# Minibinder design against methionine--tRNA ligase

The target was methionine--tRNA ligase from a bioreactor metagenome, possibly a single domain of it.

Target sequence: MAGELTAIGSVQSEFGSAAAYRVGAPTPLFARIDTEKKLAEIAAENPMPSEKAEAENVAVIAQIGIEDFAKVELRVSRVTDCEPIKKAKKLLKLTLDDGSGTPRTVCSGIAQWYTPDDLKGRSIVLVANLKPAVLCGVESQGMILAADDGGNVRVIFVDGVAPGSRVR

Starting binder: SPYRRRARVNRRFNQKLRERGLPTLGADSFVVIVARYFGLSEADVDEIFMDLESEAEIDQFADDQANALQ

Predicted starting complex, target first:
């Protein structure tokens, strides 16, 4: 007496919402959790969760193995130039000496807290092996690490360390 | 509305991913990824998406981002 019509039919919504029986079965976790992207997001995210919102986020912070973190390349880089981006008022365009001999461009949403002069000549932590991303017609070849201190972004500086040095 | 625009941009990006044989993203995932990468809020990214005023601008943005993932 398997009521397959009952398991499929729209009337089942009344017995336990069609959502409970739906092939709205969760998307396979592996397809939704791109380990490389998730790891890069975790490694690149320096801001501590805000106390009001991040208490919930702490409850859901997933653990990873050290081997996933080991895929991330963190390097010291020096800001050799910095300029605002005309079409993106909240972004600064940083030109970095990452120790490779080839200038690297990174865009970061820190303009509310930093001017170009605040950054020029300073050394920062670069996530060096992210695939590029594009926004407002500008390509960013990675991201820099910053802390979110209660809504105030603070770039993590490591002045006096040679460009290209590993961060571990 | 920002919600309609983020959905349209997400759909166009998924189209570009499918054309390249790459996995697509869930709804609203693209705005989150962009915000995280560039250190912006989702609202900041929504404002930028609202400034994509033509289908050509949306298409170019989605194409550029999908190319960067290859």
């Amino acid at each position: 007496m398997a009521g397959e019509l009952t398991a499929i039919g729209s009337v089942q919504s009344e017995f336990g919402s069609a959502a409970a029986y739906r092939v709205g079965a969760p998307t396979p976790l592996f397809a939704r959790i791109d380990t490389e992207k998730k790891l890069a997001e975790i490694a690149a995210e320096n801001p501590m969760p805000s106390e009001k919102a991040e208490a919930e986020n702490v409850a859901v912070i997933a653990q990873i193995g050290i081997e996933d973190f080991a895929k991330v390349e963190l390097r010291v880089s020096r800001v050799t130039d910095c300029e605002p981006i005309k079409k993106a008022k909240k972004l600064l365009k940083l030109t970095l000496d990452d120790g490779s001999g080839t200038p690297r461009t990174v865009c970061s949403g820190i303009a509310q807290w930093y001017t170009p002069d605040d950054l020029k000549g300073r050394s920062i932590v670069l996530v060096a092996n992210l695939k590029p991303a594009v926004l407002c017609g500008v390509e960013s070849q990675g991201m820099i690490l910053a802390a979110d201190d209660g809504g105030n972004v603070r770039v993590i500086f490591v002045d006096g360390v040679a460009p290209g040095s590993r961060v571990r | 509305s920002p919600y309609r625009r983020r959905a349209r941009v997400n759909r166009r990006f998924n189209q570009k991913l499918r054309e390249r044989g790459l996995p697509t993203l869930g709804a609203d995932s693209f705005v989150v990824i962009v915000a995280r990468y560039f250190g912006l809020s989702e609202a900041d990214v929504d404002e930028i998406f609202m400034d994509l005023e033509s289908e050509a601008e949306i298409d170019q943005f989605a194409d550029d981002q999908a190319n960067a993932l290859q």

Every structure and effect described here was predicted computationally, and none was measured.

## Helix 4 and the end of helix 2

Round 1 evaluated V34I, Q65L and A68L, which together were predicted to neither help nor hurt binding. The starting design remained the reference, the best design so far. Binder Ile34 kept valine's contact with target Leu135. Binder Gln65 had packed against target Ala133 and hydrogen-bonded to the Val134 backbone, whereas leucine only grazed Val134. Binder Leu68 traded target Pro132 for Lys131 and Ala133. The pose shifted and binder Glu47 gained a salt bridge to target Lys90, possibly offsetting the losses.

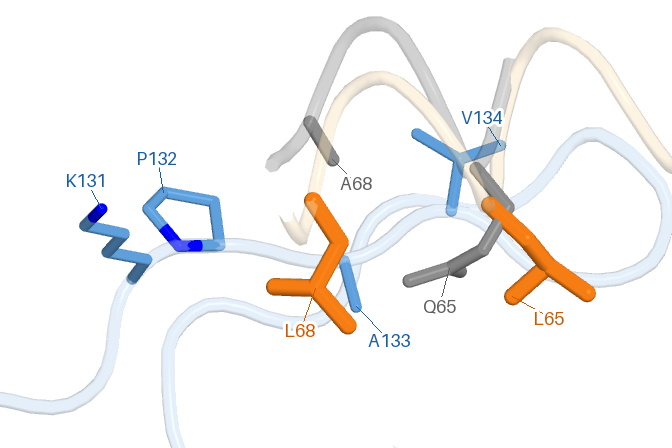
A68L and Q65L near target Lys131 to Val134, with old side chains gray, new ones orange and target residues blue. Each close-up shows one of several predicted models, with close polar atoms joined by dashes; the text goes by what most predictions agree on, which may be fewer bonds.

In round 2, F38I, G39D and L69V were assessed together, and the predicted effect was strongly unfavorable. No reliable pose emerged. In the reference, binder Phe38 lay against target Leu91, Cys107, Ala133, Val134, Leu135 and Ser140, Gly39 brushed target Gly109, and Leu69 made a backbone hydrogen bond to target Lys131. Losing the broad aromatic ring was a plausible cause, though it was not isolated.

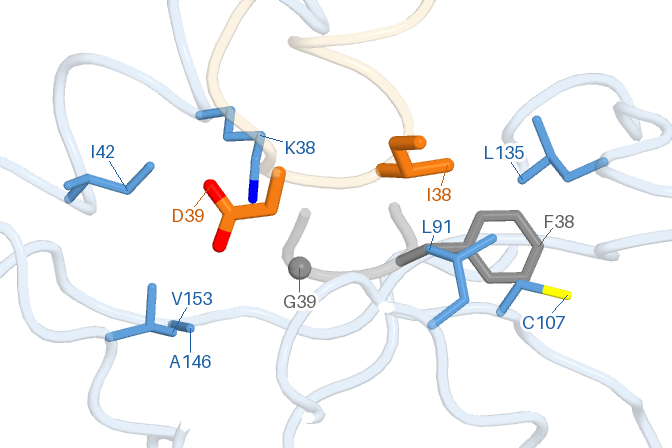
F38I and G39D with target Leu91, Cys107 and Leu135.

Round 3's Q65Y sharply reduced predicted binding. Tyrosine held no lasting contact where glutamine had engaged target Ala133 and Val134, and binder Ile48 lost target Cys136 as the pose moved. Since leucine had also given up the hydrogen bond without a net penalty, a poorly fitting ring may have contributed.

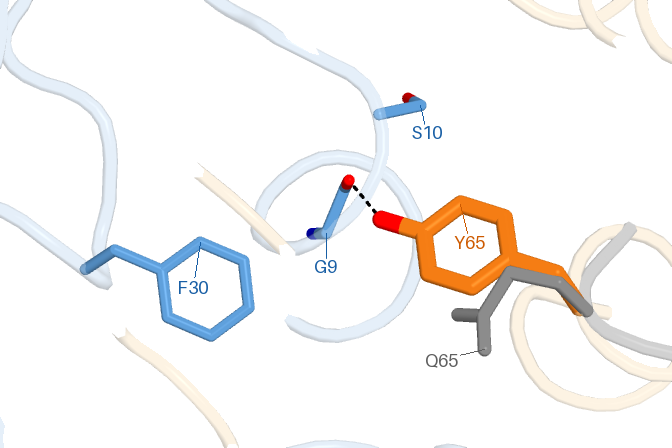
Q65Y with target Gly9, Ser10 and Phe30.

The model estimated that A68I, in round 4, diminished binding. The binder's contact at this position moved from target Pro132 to Ala133. Leucine had been tolerated amid other replacements, so isoleucine's branching close to the helix backbone may have mattered more than its size.

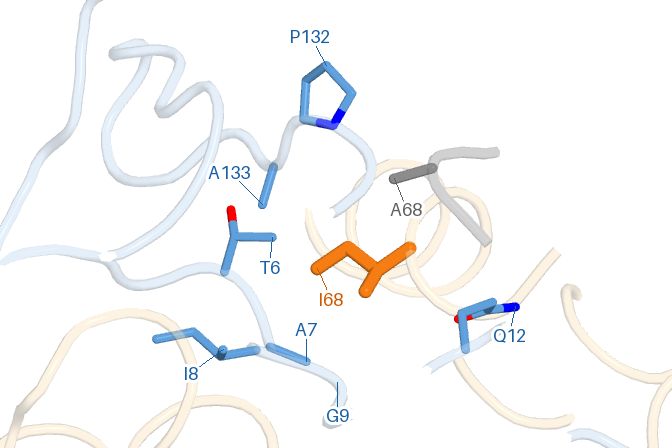
A68I with target Pro132 and Ala133.

With R36T, F38M and D44E in round 5, the binder was expected to bind far less readily. Binder Arg36 had rested against target Glu41, while threonine only skimmed Met143. Binder Met38 kept the backbone hydrogen bond to target Gly109 and contacts with Ala133, Leu135 and Ser140, but lost Leu91, Cys107 and Val134. Binder Glu44 preserved the salt bridge to target Lys90. Suspicion therefore fell on positions 36 and 38, without separating them.

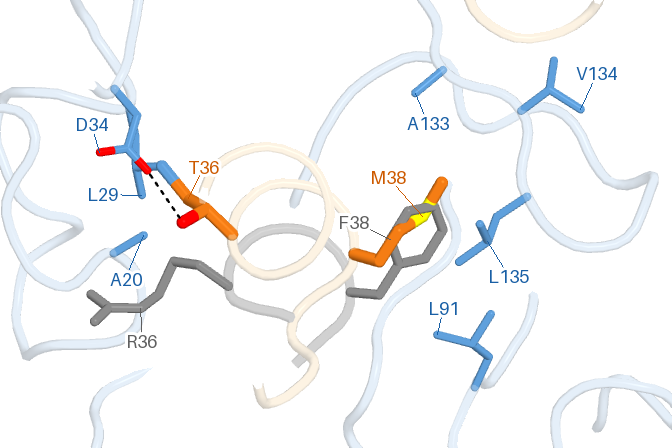
F38M and R36T with target Leu91, Ala133, Val134 and Leu135.

Round 6 tested G39T, D44N and Q65S, which hurt predicted binding badly. Binder Thr39 reached target Ile110, where glycine had brushed Gly109. Uncharged Asn44 still touched target Lys90 but lost the salt bridge, and short Ser65 lost glutamine's contacts. Binder Tyr37 also lost its hydrogen bond to target Gly142. These lost polar interactions may have outweighed the new contacts.

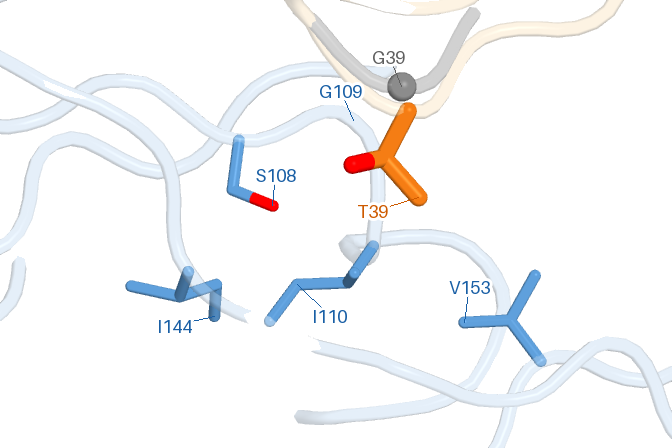
G39T with target Ser108, Gly109 and Ile110.

Y37R was evaluated in round 7, and the prediction was favorable, making it the new reference. Like tyrosine, binder Arg37 packed against target Leu130, Ala133 and Gly142 and hydrogen-bonded to the backbone of Lys131, Ser140 and Gly142. Arginine's flexible chain and several donors may suit those backbone carbonyls better.

The pose also shifted. Binder Gly39 gained a backbone hydrogen bond to target Gly109, Glu47 a salt bridge to Lys90, and Ala68 a contact with Ala133. Meanwhile, binder Phe38 lost target Leu91 and Cys107, and Val34 lost Leu135, so those contacts appeared dispensable.

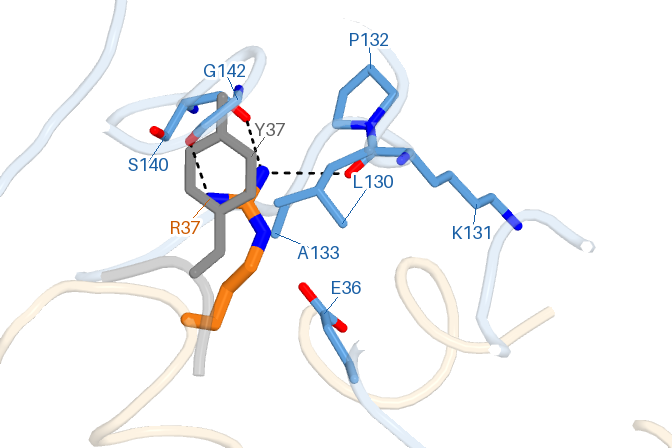
Y37R with target Leu130, Lys131, Ala133, Ser140 and Gly142.

## The rim and the surfaces beyond it

Round 8 combined L22F, I33V and D64E, and predicted binding fell relative to the reference. Binder positions 22 and 33 had no persistent target contact before or after. Binder Asp64 had packed against target Val134, which the longer glutamate scarcely reached. That loss may have contributed, as may changes within the binder's own fold.

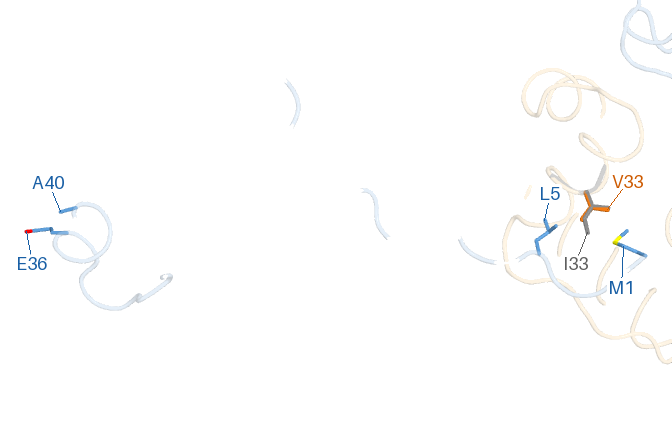
I33V with target Met1, Leu5, Glu36 and Ala40.

For D28N in round 9, the model estimated essentially no change in binding. Neither side chain engaged the target consistently, so the charge at this helix 2 position seemed unimportant.

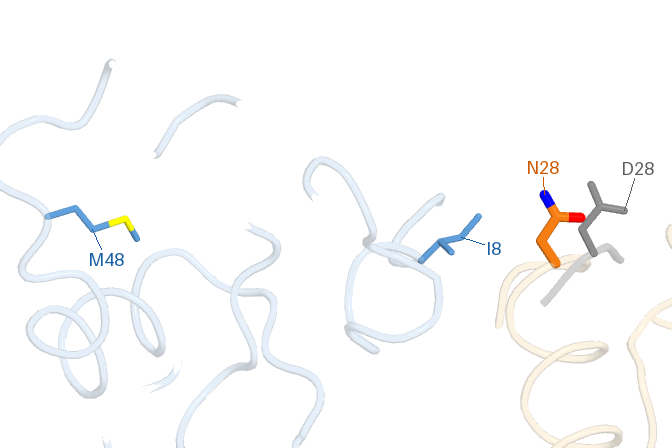
D28N with target Ile8 and Met48.

After R4A, A7E and N67D in round 10, the binder was predicted to bind about as before. These positions in helices 1 and 4 stayed clear of the target, and the added negative charge brought no evident benefit.

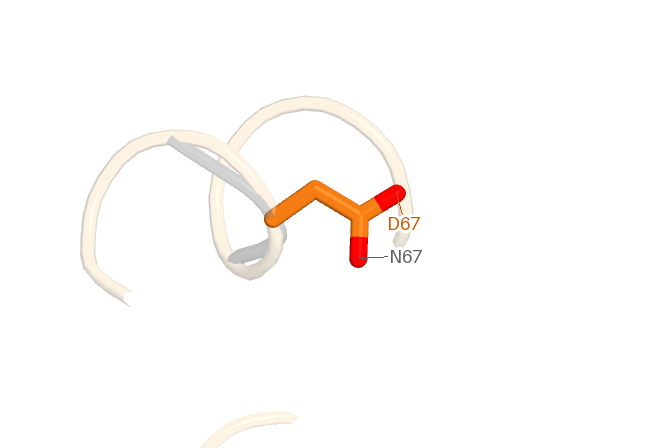
N67D, with no target residue close enough to draw.

Round 11 evaluated S29E, F49L and N67D, which helped predicted binding and gave the new reference, carrying Y37R with them. Binder Glu29 lightly touched target Phe15, where serine had made no stable contact, while positions 49 and 67 remained out of contact. The pose moved, but the contacts did not explain the gain, and no single replacement could be credited.

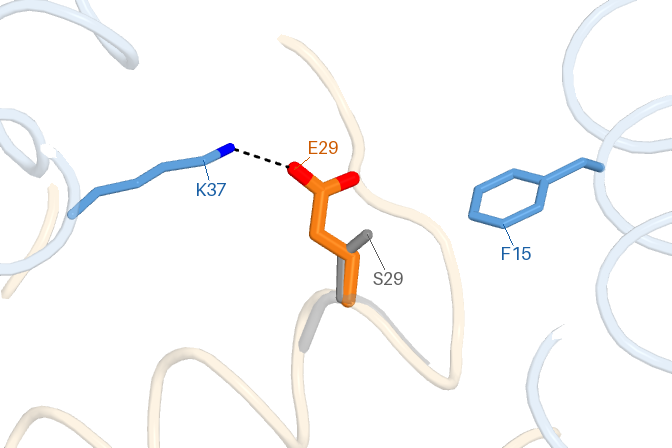
S29E with target Phe15 and Lys37.

In round 12, the computed verdict on L22F, T24I and Q70L was unfavorable. Binder Phe22 newly packed against target Ile33, position 24 stayed out of contact, and Leu70 formed a backbone hydrogen bond to target Lys131, which glutamine had only grazed. Those additions left the decline unexplained. L22F had now appeared in two losing combinations, though never alone.

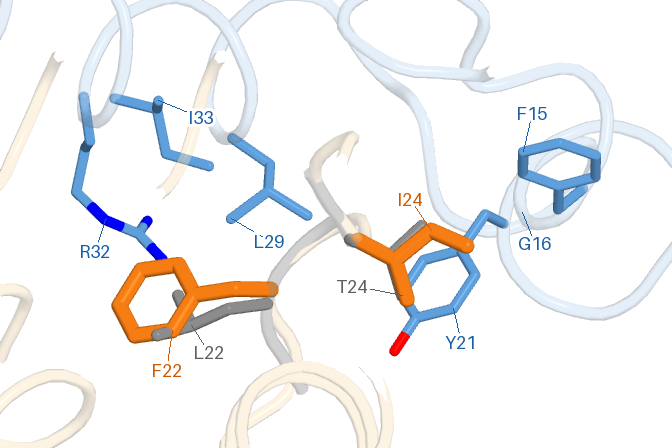
L22F and T24I with target Phe15, Leu29 and Ile33.

## Helix 2 and its neighbors

G21F, R36K and L40Y, in round 13, greatly reduced predicted binding and left no dependable pose. In the reference, binder Gly21 had been out of contact, Arg36 had skimmed target Met143, and Leu40 had nestled against target Leu91 and Gly109. Tyrosine may have crowded that site, or replacing glycine may have strained the binder's loop.

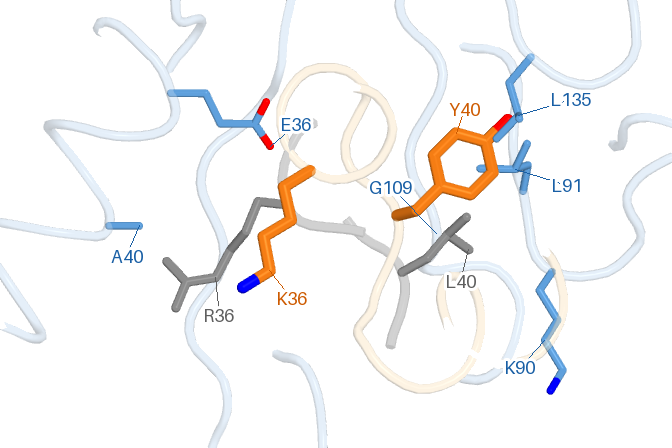
R36K and L40Y, laid onto the earlier pose, with target Lys90, Leu91 and Gly109.

The model found no appreciable change in binding for V32L in round 14. Neither residue held a target contact, and helix 2 apparently accommodated the extra carbon.

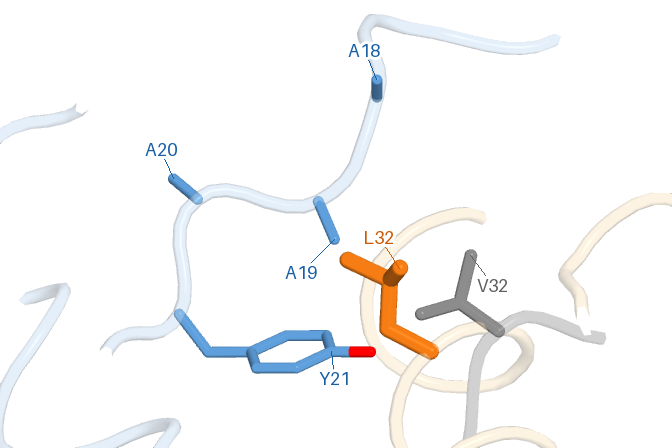
V32L with target Ala18 to Tyr21.

Round 15 applied D28N to the updated reference, and the binder was expected to bind as before. Binder position 28 again made no sustained contact, with or without its charge.

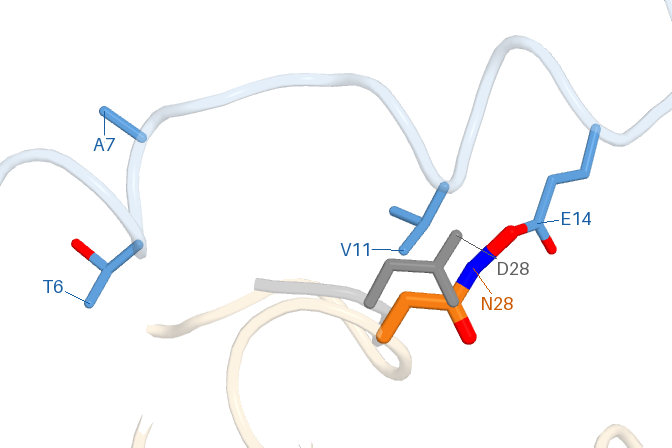
D28N with target Thr6, Ala7, Val11 and Glu14.

Round 16 tested K16A, which neither helped nor hurt predicted binding. This helix 1 position had no steady partner on the target as either lysine or alanine.

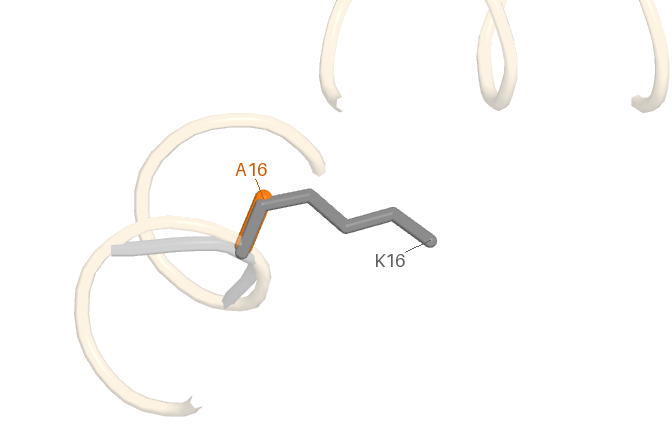
K16A, with no target residue close enough to draw.

R37M was assessed in round 17, and the prediction was unfavorable. Binder Met37 only grazed target Ala133, Gly142 and Met143, losing arginine's packing and all three hydrogen bonds to the target backbone. Tyrosine and arginine both have side-chain donors and methionine has none, suggesting that a long nonpolar chain was not enough here.

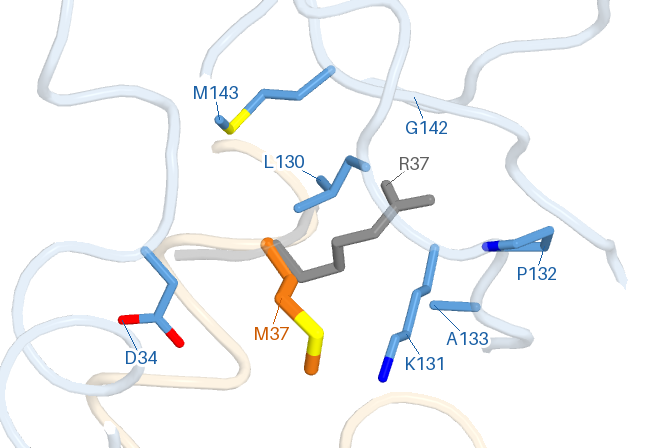
R37M with target Leu130, Lys131, Ala133, Gly142 and Met143.

## What the predictions favor

The best design came from round 11 and carried S29E, Y37R, F49L and N67D. Its modelled interface was confident, and its predicted binding was far better than that of the start.

Final binder: SPYRRRARVNRRFNQKLRERGLPTLGADEFVVIVARRFGLSEADVDEILMDLESEAEIDQFADDQADALQ

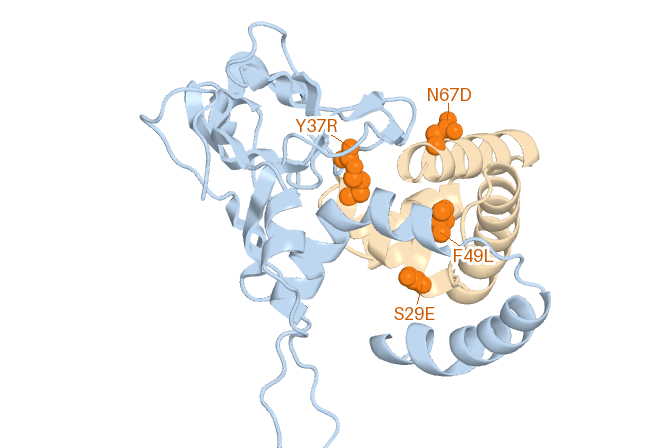
The final complex, with the target pale blue, the binder pale orange and side chains that differ from the start as orange spheres.

The predictions favored a binder built around target Leu130 to Gly142. The clearest preference was at binder position 37, for a long hydrogen-bond donor able to reach the backbone of target Lys131, Ser140 and Gly142: arginine did best, then tyrosine, and methionine fell short of arginine. Binder Phe38 covered target Ala133, Leu135 and Ser140, and both it and Gly39 made backbone hydrogen bonds to Gly109. Replacing either went badly, though always in combination.

Nonpolar binder side chains covered the neighboring surface, with Leu40 against target Leu91, Ile48 against Leu135 and Cys136, and Phe61 against Leu135. Acidic Asp44 and Glu47 paired with target Lys90. In helix 4, Asp64 and Gln65 engaged target Val134 and small Ala68 met Ala133, while Tyr3 in helix 1 contacted target Met1 and Ala2.

The predictions argued most directly against methionine at binder position 37, tyrosine at 65 and isoleucine at 68. With less certainty, they discouraged phenylalanine at 22, a bulkier residue at 40, losing the charge at 44 and lengthening Asp64. Positions 16, 28 and 32 tolerated the replacements tried but offered no predicted gain.